Minibinder substitutions on a YCII-related domain: a worked series

The target is a bacterial YCII-related domain-containing protein, possibly one domain of a longer chain. The binder is a minibinder of 88 residues, built mostly from helices. Every structure and every verdict on binding below comes from computed models; nothing has been measured at the bench.

Target sequence: MRFMIQVRATATSERGDPPGPEYAELFEQMGAFHEEMARAGVLLDGAGLRPSRDGWRQRYHADGRMERIDGPFAEAKELIAGYTLIQVRSVEEAQAWASRFPKPFVGIDCEIEVRRLYEEADFGPGGDMEIQRA

Starting design: RFESPEELREFSKRLLRSLSARRRSALARILRENDSYDAIQEVVSASTEGDEYNLNPADKVLFKAALGFFEMAGLSPEEVIELIEEVQ

Predicted complex (target, then binder):
């Protein structure tokens, strides 16, 4: 089963300034944590995201109209600053890894959100999302 | 904020030392063979085991994080190569 660990964006990440020396310990902790996940065979992918000023939203209306809305976006708490994708054997294993995720910003309130991915089996026989023939 | 170029340089070497020797060598190769951080990030993201750069998922995550820092800090790919050589 796979989980995505998402780092919530903050005013700090949305400014996009280079991190200062106060981030030295965090970078070491984060690097060591990712190395540990890699050594355990659970690390699939991860990346930091650029500030929302470099992004856009594609909005789809129920009537079929489409529009592009260019960043930046004002509500950082509705954005992510990064993600880590992991593969584990149980929800308990995912929770154990997530509980050890280093605090991803220095000196400010921040959070991670952990979400479980759908798997192929969820759509097959006996799965939660099984598609029935009409 | 770094107080001096020397402080940034020492932090960057500390970051590079956290990578294995194999990872440092692979990263140096990618930095030499590509002209910009955009190209380097594309190469890292697209690499799979068995291709030219032969990056596994862990290599890719660690390289993306390090490259993101170096670009934000204003270090050129050439400066990063020099730092890799110093920590080898």
């Amino acid at each position: 089963m796979r989980f995505m660990i998402q780092v919530r964006a903050t005013a700090t990440s949305e400014r996009g300034d280079p991190p200062g020396p106060e981030y030295a310990e965090l970078f070491e902790q984060m690097g060591a944590f990712h190395e540990e996940m890699a050594r355990a065979g659970v690390l699939l992918d991860g990346a930091g995201l650029r500030p929302s000023r470099d992004g856009w939203r594609q909005r789809y209306h129920a009537d079929g109209r489409m529009e592009r809305i260019d960043g930046p976006f004002a509500e950082a708490k509705e954005l992510i600053a990064g993600y880590t994708l992991i593969q584990v054997r149980s929800v308990e294993e995912a929770q154990a890894w997530a509980s050890r995720f280093p605090k991803p910003f220095v000196g400010i309130d921040c959070e991670i959100e952990v979400r479980r991915l759908y798997e192929e089996a969820d759509f097959g026989p006996g799965g939660d999302m099984e598609i029935q023939r009409a | 904020r770094f107080e001096s170029p020397e402080e940034l340089r020492e932090f960057s070497k500390r970051l590079l030392r956290s990578l294995s020797a194999r990872r440092r060598s692979a990263l140096a190769r990618i930095l030499r063979e590509n002209d910009s951080y955009d190209a380097i990030q594309e190469v890292v993201s697209a690499s799979t085991e068995g291709d030219e750069y032969n990056l596994n998922p862990a290599d890719k995550v660690l390289f993306k994080a390090a490259l993101g820092f170096f670009e934000m800090a204003g270090l050129s790919p050439e400066e990063v190569i020099e730092l890799i050589e110093e920590v080898q």

The starting design sits across two helices of the target, the loop leading into the first of them, and a nearby strand. From the binder's N-terminal loop, Phe2 rests against target Gly20 and Pro21. In the binder's first helix, Glu7 lies on target Pro21, Phe11 covers Ala24 and Phe27, and Arg14 pairs with the acidic Glu28. In the second helix, Arg23 forms a salt bridge with target Glu35. The fourth helix supplies the other half of the contact: Pro57 meets target Leu44, Ala58 meets Ala38, Val61 fills in against His34, Asp45 and Gly46, and Lys64 pairs with Asp45. Further along, Phe69 reaches target Pro19 and Phe27, and Met72 covers Pro18. So the surface to be matched is part greasy, part acidic. This design is the first current lead, and each variant is compared with the lead of its moment.

1. What happens when the start of the fourth helix becomes bulkier and gains a charge, through the substitutions P57L and A58K? Prediction: the modelled interface deteriorates sharply, and the starting design remains the current lead. In that lead, Pro57 rests on target Leu44 and the small Ala58 on target Ala38. With Leu57 and Lys58 the model no longer settles on a dependable placement, so there are no new contacts to read. A long, charged lysine is probably a poor match for the nonpolar Ala38, but the two substitutions come together and their effects can't be separated.

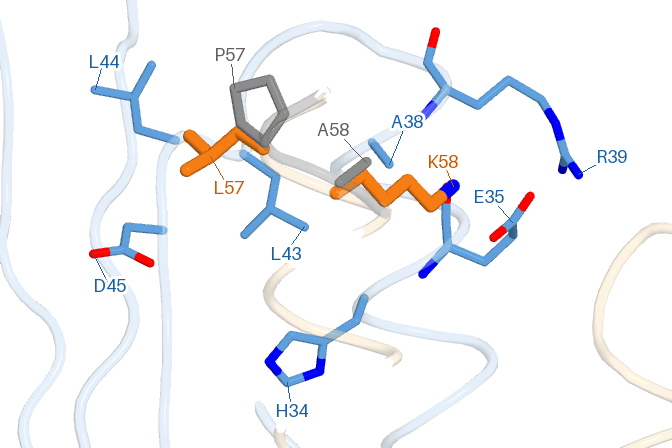
Close-up of P57L and A58K laid onto the earlier design's pose, with the old side chains gray, the new ones orange, and target residues including Ala38, Leu43 and Leu44 blue. In every panel, a dashed line is a polar contact in that particular model; the discussion ignores those that don't recur across predictions.

2. How does the lead respond to R1Y and F2R in the N-terminal loop, together with V61A in the fourth helix? Prediction: this variant is expected to be a much weaker binder, so the lead is unchanged. Before the substitutions, Arg1 only grazes target Gly20, Pro21 and Glu22, Phe2 sits on Gly20 and Pro21, and Val61 fills the space by His34, Asp45 and Gly46. Afterward the binder has no reliable position on the target. One likely factor is that F2R puts a charge where a nonpolar ring had covered a proline, though the other two substitutions may share the cost.

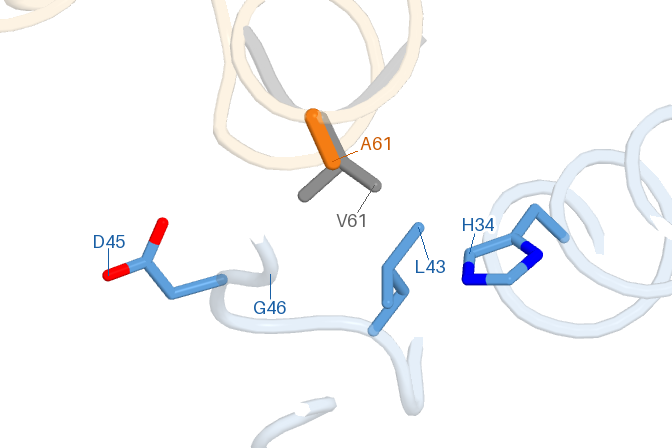
Close-up of V61A laid onto the earlier design's pose, with target residues His34, Leu43, Asp45 and Gly46.

3. Can the first helix take E7V and F11H, one residue losing its charge and the other exchanging one ring for a more polar one? Prediction: affinity falls plainly, and the starting design stays in front. In the lead, Glu7 lies against target Pro21 and Phe11 against Ala24 and Phe27. The variant yields no trustworthy pose, so the fate of those contacts is unknown. Histidine is more polar than phenylalanine, which plausibly suits the nonpolar Ala24 and Phe27 less well; the part played by Val7 stays open.

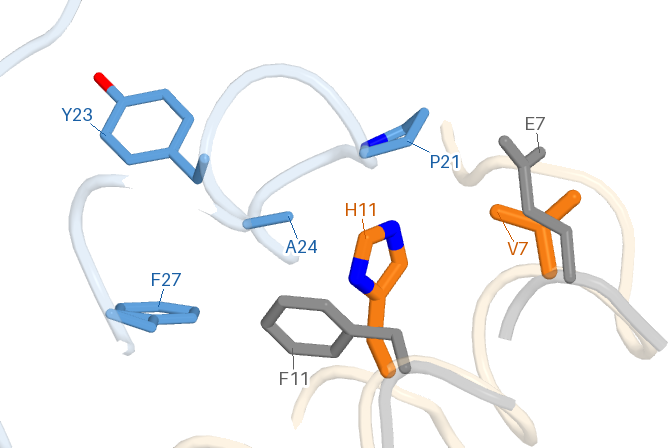
Close-up of F11H and E7V laid onto the earlier design's pose, with target residues Pro21, Tyr23, Ala24 and Phe27.

4. What do two different rings do at the edges of the interface, with F2H in the loop and P57Y at the start of the fourth helix? Prediction: the pair is expected to hurt binding badly, and the current lead is kept. Phe2 had covered target Gly20 and Pro21, while Pro57 had touched Leu44. With His2 and Tyr57 the modelled binder loses any well-defined seat. Both newcomers bring polarity to spots where the partners are largely nonpolar, a reasonable but unproven explanation.

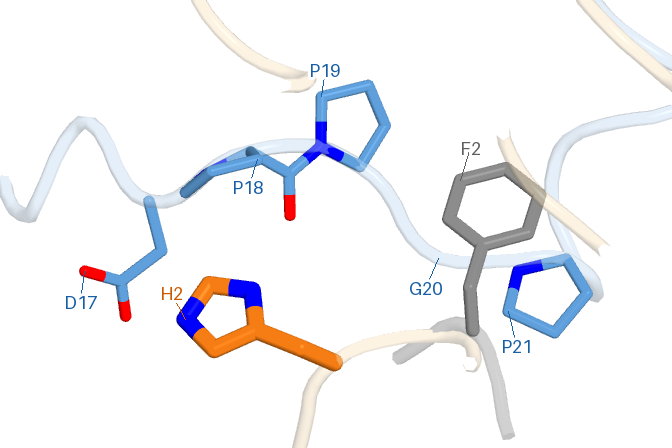
Close-up of F2H laid onto the earlier design's pose, with target residues Asp17, Pro18, Pro19, Gly20 and Pro21.

5. Here V61A returns with a milder partner, R1K, which keeps the positive charge at the first residue. Where does the variant land? Prediction: it ranks plainly below the lead, which therefore does not change. This time the pose can be read. Lys1 grazes target Gly20, Pro21 and Glu22 just as Arg1 did. Ala61, however, only skims His34 and Gly46, where Val61 had sat firmly against both and against Asp45. Elsewhere, Glu7 leaves Pro21, Lys64 loses its salt bridge with Asp45, and Phe69 leaves Phe27. Since the first residue's contacts hold, the smaller side chain at position 61 is the likelier source of the loss.

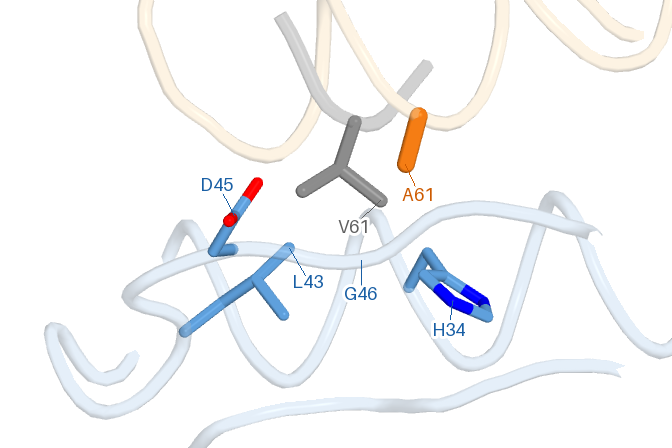
Close-up of V61A, with target residues His34, Leu43, Asp45 and Gly46.

6. Two nonpolar residues change shape but stay nonpolar: F11L in the first helix and M72F in the fourth. Does the surface care? Prediction: the modelled interface deteriorates, by a plain margin, and the starting design is still the lead. Phe11 had lain on target Ala24 and Phe27, and Met72 on Pro18. The new version has no position the model can stand behind. Leucine lacks the aromatic ring that faced target Phe27, which may matter, but the change at position 72 could contribute as much.

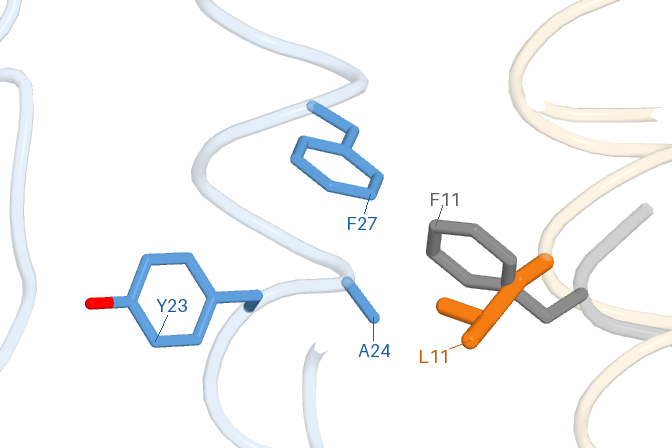
Close-up of F11L, with target residues Tyr23, Ala24 and Phe27.

7. What if F2M swaps a ring for a flexible nonpolar chain while R14E reverses a charge? Prediction: the variant is expected to be a weaker binder, clearly so, and the lead stands. In the lead, Phe2 covers target Gly20 and Pro21, and Arg14 both touches Glu28 and forms a salt bridge with it. After the substitutions the placement is uncertain. Glu14 would bring a negative charge toward a negative residue, so repulsion is a sensible inference, although the contribution of Met2 is not isolated.

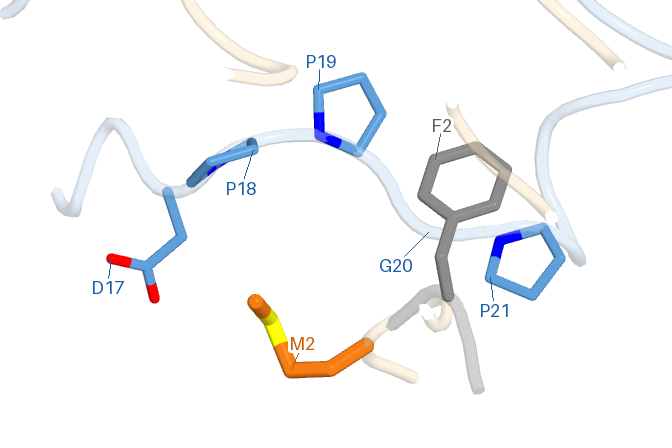
Close-up of F2M laid onto the earlier design's pose, with target residues Asp17, Pro18, Pro19, Gly20 and Pro21.

8. Consider R14K, which keeps a charge, R23E, which reverses one, and V61I, which adds bulk. What is their net effect? Prediction: binding strength holds about level with the lead, so the starting design is retained. Lys14 merely skims target Ala24, and the salt bridge with Glu28 is gone. Glu23 has no lasting contact, where Arg23 had paired with Glu35. Ile61 keeps His34 and Gly46 and adds Leu43, though it gives up Asp45, and Ala58 now meets His34. Glu7 loses Pro21, Lys64 loses Asp45, and Phe69 loses Phe27. The added nonpolar contact from Ile61 may offset some of the lost charge pairing; the combined result can't confirm it.

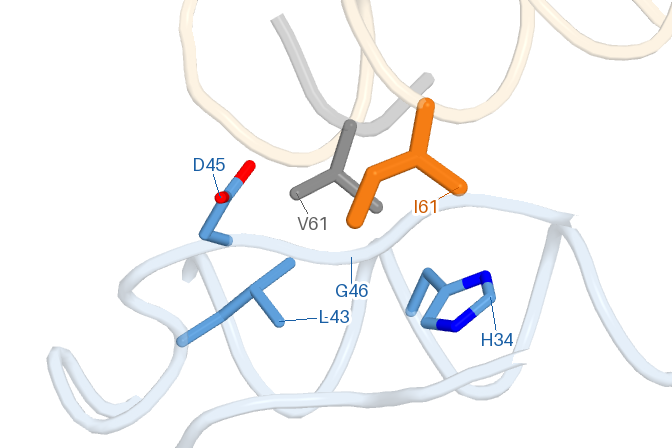
Close-up of V61I, with target residues His34, Leu43, Asp45 and Gly46.

9. How does the design fare when F11A and R14N shrink two side chains in the first helix and A58I enlarges one in the fourth? Prediction: affinity drops steeply, leaving the lead as it was. Phe11 had covered target Ala24 and Phe27, Arg14 had paired with Glu28, and Ala58 had rested on Ala38. None of these can be traced in the variant, whose pose is not dependable. Loss of the ring and of the positive charge together would be expected to cost contact, while the share owed to Ile58 is unknown.

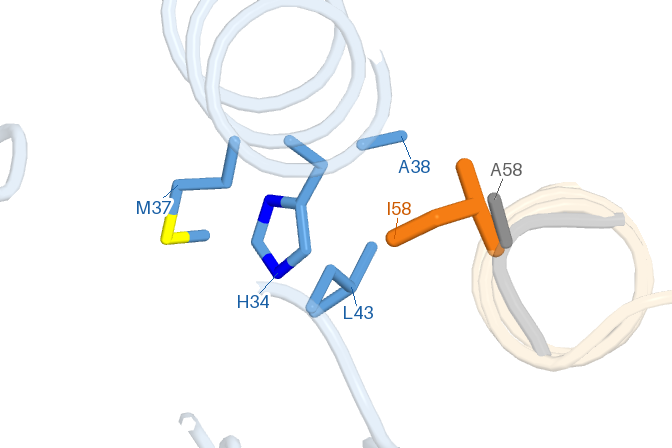
Close-up of A58I laid onto the earlier design's pose, with target residues His34, Met37, Ala38 and Leu43.

10. Suppose F11V and L62V trim two nonpolar side chains while E71Q removes a charge. What follows? Prediction: there is no real change in expected affinity, and the starting design continues as the lead. The binder does shift on the target. Val11 now rests on Glu28 instead of Ala24 and Phe27, and Val62 lies against His34, where Leu62 had only grazed Gly31, His34 and Glu35. Residue 71 has no steady contact in either version. Phe2 trades Gly20 and Pro21 for Ala24, Glu7 leaves Pro21, and Leu15 and Ser18 pick up Gly31 and Ala32. Contacts gained in the new position may balance those given up.

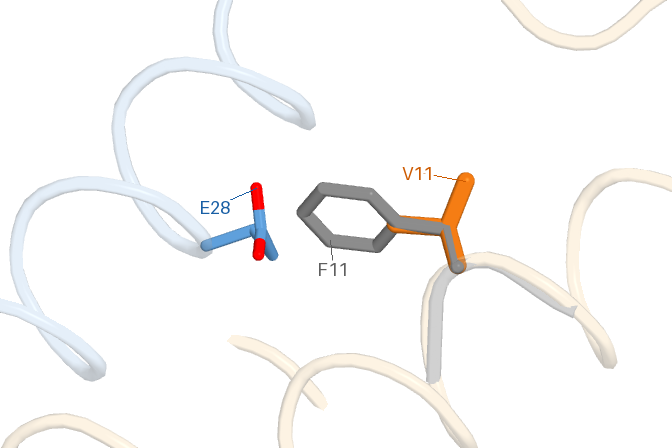
Close-up of F11V, with the old binder laid onto the new pose and target residue Glu28 shown.

11. V61I appears again, now beside R1G, which strips the first side chain, and R23Q, which replaces a charge with a neutral polar group. How does this set compare? Prediction: affinity rises by a large margin, and this variant becomes the current lead. Gly1 still grazes target Gly20 and Pro21. Gln23 makes a hydrogen bond to Glu35 in place of the salt bridge. Ile61 rests on His34, Leu43 and Gly46, while Ala58 gains His34 and Glu35 and Leu62 gains Glu35. These come despite the loss of Lys64's pairing with Asp45 and Phe69's contact with Phe27. Fuller nonpolar contact around Ile61 is a plausible contributor, but the gain belongs to the set of three.

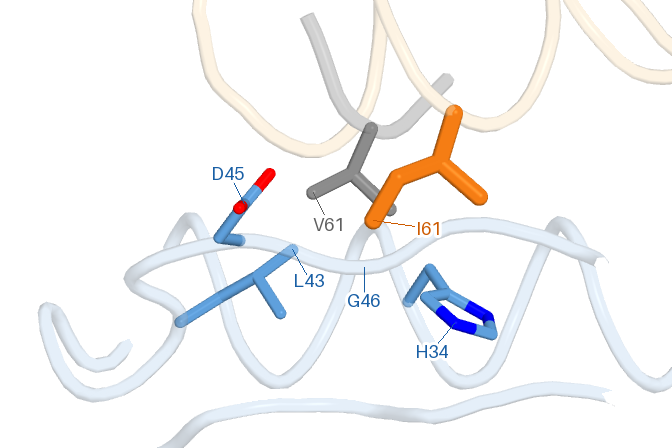
Close-up of V61I, with target residues His34, Leu43, Asp45 and Gly46.

12. Starting from the new lead, what do R14F, S18Q and Q23M do along the first two helices? Prediction: the substitutions are expected to hurt, plainly though not drastically, and the lead from the previous variant is kept. Phe14 still touches target Ala24 but gives up Glu28 and the salt bridge there. Gln18 settles against Glu28, which Ser18 had only brushed. Met23 has no steady partner, so the hydrogen bond to Glu35 disappears. Phe69 gains Pro18, while Leu62 loses Gly31 and Glu35. Two nonpolar side chains have replaced polar partners of acidic residues, which fits the decline.

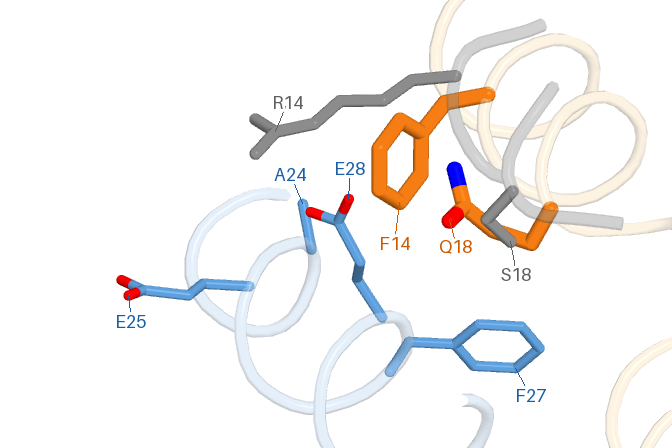
Close-up of R14F and S18Q, with target residues Ala24, Glu25, Phe27 and Glu28.

13. Two conservative-looking substitutions come next: F11Y adds a hydroxyl group to a ring, and I61L rearranges a side chain without changing its size. Do they pass unnoticed? Prediction: the modelled interface deteriorates severely, so the lead is not replaced. Yet the contacts look much alike. Tyr11 still meets target Pro21 and Ala24, as Phe11 does, and Leu61 keeps His34 and Gly46 while losing Leu43. Ser18 even gains Glu28. The lost Leu43 contact may count for something, but the visible contacts don't account for so large a fall.

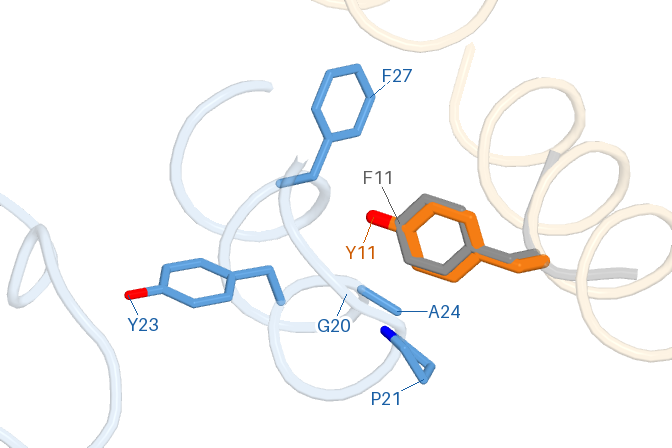
Close-up of F11Y, with target residues Gly20, Pro21, Tyr23, Ala24 and Phe27.

14. What becomes of the lead under R14K in the first helix, with K64N and F69Q in the fourth? Prediction: the variant is expected to bind far more weakly, and the lead remains in place. Lys14 only skims target Ala24 and Glu28, without the salt bridge that Arg14 makes. Asn64 has no steady contact, a small change from Lys64, which had just brushed Gly46. Gln69 grazes Pro19, where Phe69 had rested firmly, and Phe2 drops Gly20. Replacing a nonpolar ring beside a proline with a polar chain probably weakens that end, alongside the loss at Glu28.

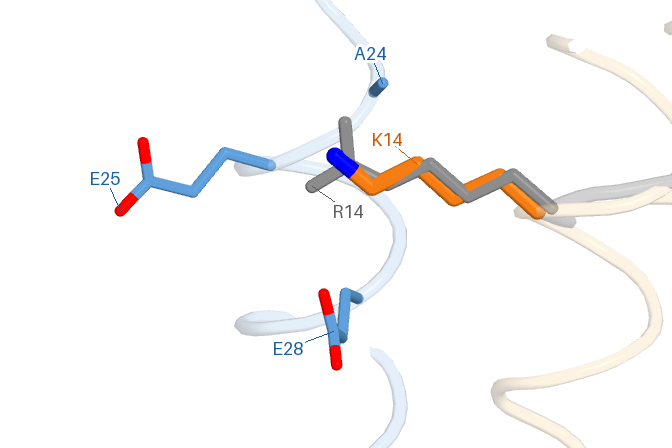
Close-up of R14K, with target residues Ala24, Glu25 and Glu28.

15. How does the first helix fare with F11T and R14W, when A58I is added in the fourth? Prediction: predicted affinity falls far below that of the lead, which carries on unchanged. In the lead, Phe11 covers target Pro21 and Ala24, Arg14 rests on Ala24 and Glu28 and pairs with the latter, and Ala58 fits by His34 and Glu35. The variant has no clear docked arrangement to compare. Trp14 cannot supply the positive charge that answers Glu28, a likely part of the problem; Thr11 and Ile58 may add to it.

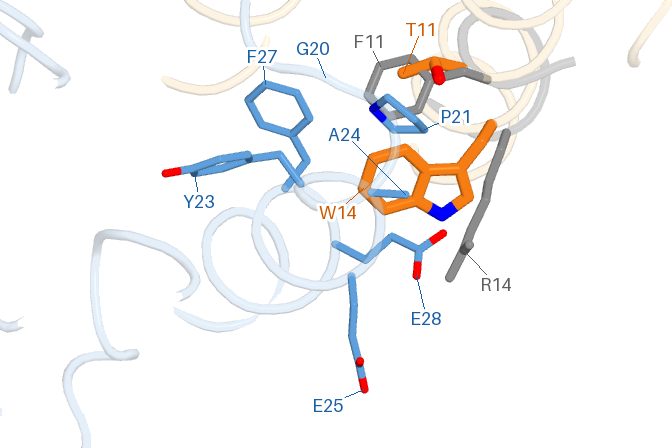
Close-up of R14W and F11T laid onto the earlier design's pose, with target residues including Pro21, Ala24, Phe27 and Glu28.

16. Neither Thr48, in a loop, nor Ala73, in the fourth helix, has a steady contact with the target. What do T48R and A73Y bring? Prediction: the variant is expected to be a stronger binder by a plain margin, and it takes over as the current lead. Arg48 still makes no steady contact. Tyr73 does: it lies against target Pro18, and its side chain forms a hydrogen bond to the backbone of Pro19. An aromatic ring with a polar group can serve both kinds of contact, so Tyr73 is the likelier source of the gain, though T48R was not tested apart from it.

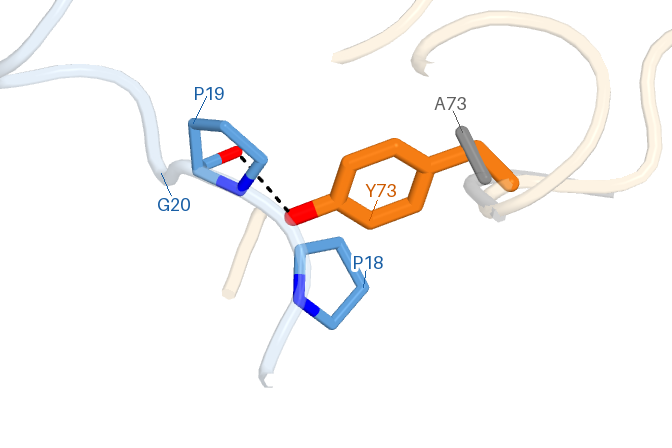
Close-up of A73Y, with target residues Pro18, Pro19 and Gly20.

17. With P5A, S18L and K64R applied to this newer lead, where does the balance fall? Prediction: expected affinity stays about the same, and the lead is not displaced. Residue 5 has no steady contact before or after. Leu18 rests on target Phe27 and Glu28, where Ser18 had only brushed Glu28. Arg64 forms a salt bridge with Asp45 and a side-chain hydrogen bond to the backbone of Gly46, neither of which Lys64 makes in this lead. Against that, Phe11 loses Tyr23, and Arg14 loses both its contact and its salt bridge with Glu28. One charge pair is gained and another lost, which may be why little changes overall.

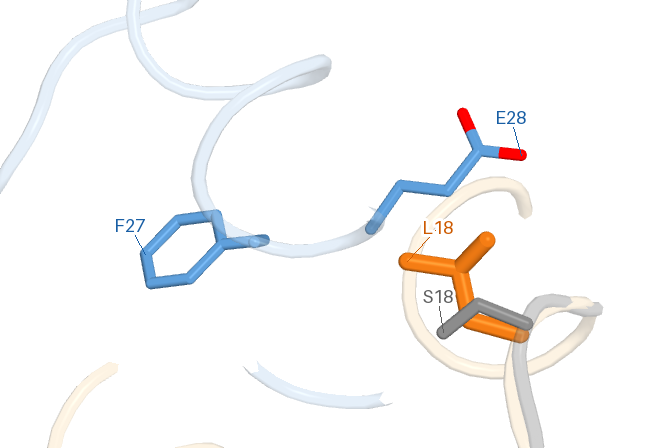
Close-up of S18L, with target residues Phe27 and Glu28.

18. What if Pro5 is left alone and only S18L and K64R are made? Prediction: once more the variant is roughly level with the lead, and the lead holds. The contacts match those of the preceding variant: Leu18 on target Phe27 and Glu28, Arg64 bound to Asp45 and to the backbone of Gly46, with Phe11 parted from Tyr23 and Arg14 from Glu28. This comparison isolates P5A, which appears to make little difference in that setting, as one might expect of a residue without steady contact.

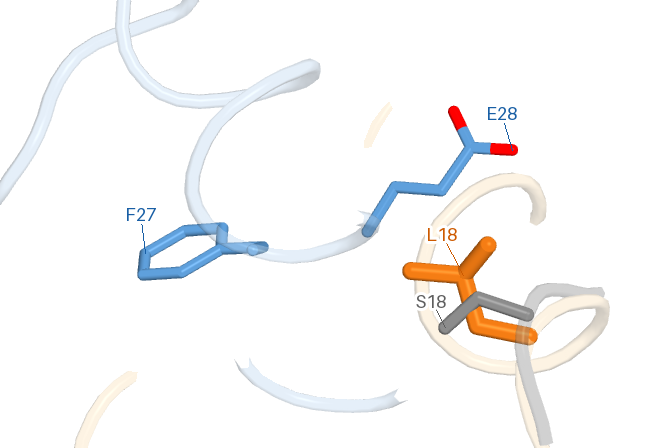
Close-up of S18L, with target residues Phe27 and Glu28.

19. Finally for this lead, how do F2H, R14K and M72L act together? Prediction: the set is expected to weaken binding greatly, and the lead is retained. His2 keeps no steady contact, where Phe2 covers target Gly20 and Pro21. Lys14 skims Ala24 and forms no salt bridge with Glu28. Leu72 still rests on Pro18, as Met72 does. Glu3 picks up Pro21, Ser18 picks up Glu28, and Phe11 exchanges Phe27 for Gly20. The losses at positions 2 and 14 are the clearest candidates for the decline, with the nonpolar ring and the salt bridge both gone.

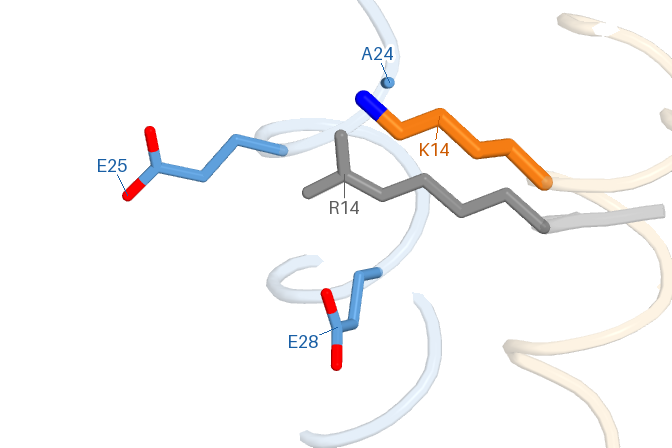
Close-up of R14K, with target residues Ala24, Glu25 and Glu28.

The overall best is the variant that adds T48R and A73Y to R1G, R23Q and V61I. Its predicted affinity is far above that of the starting design, and its modelled placement is confident.

Final design: GFESPEELREFSKRLLRSLSARQRSALARILRENDSYDAIQEVVSASREGDEYNLNPADKILFKAALGFFEMYGLSPEEVIELIEEVQ

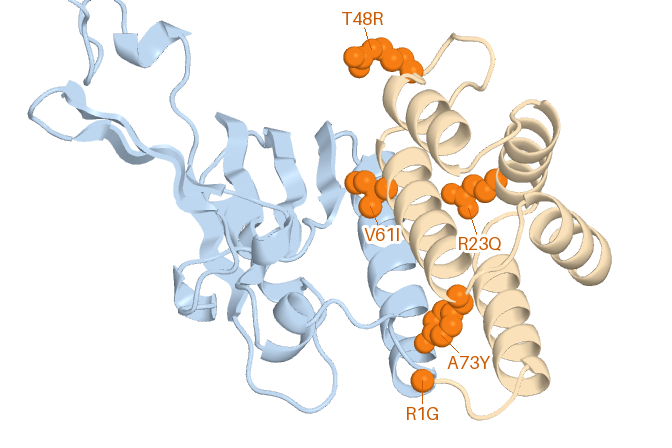
The whole final complex, with the target pale blue, the binder pale orange, and the side chains that differ from the start shown as orange spheres.

What does this target want from a binder? The predictions favor nonpolar cover over the loop and first helix of the target. Phenylalanine at binder position 2 meets Gly20 and Pro21, and arginine, histidine and methionine there all appear in weaker variants. Phenylalanine at position 11 covers Pro21, Tyr23, Ala24 and Phe27; none of its replacements improves the design, though valine holds level in a shifted pose. At the far end, Met72 and Tyr73 cover Pro18, and the tyrosine also reaches the backbone of Pro19. Polar glutamine at position 69 appears only in a much weaker set.

Acidic target residues favor a different kind of partner. Arginine at position 14 suits Glu28, and no replacement there gives a better design. Lysine is not an evident substitute, although one set containing it stays level. At position 23, glutamine bonded to Glu35 belongs to an improved set, while methionine belongs to a weaker one. Arginine at position 64 can pair with Asp45, but brings no net gain when it arrives with S18L.

Around His34, Leu43 and Gly46, the predictions favor isoleucine at position 61; alanine looks too small, and leucine fares badly alongside F11Y. Keeping Pro57 and the small Ala58 is also the safer course, since larger replacements at either position occur only in much weaker variants. Most of these substitutions were made in company, so these are leanings to test one at a time, not settled rules.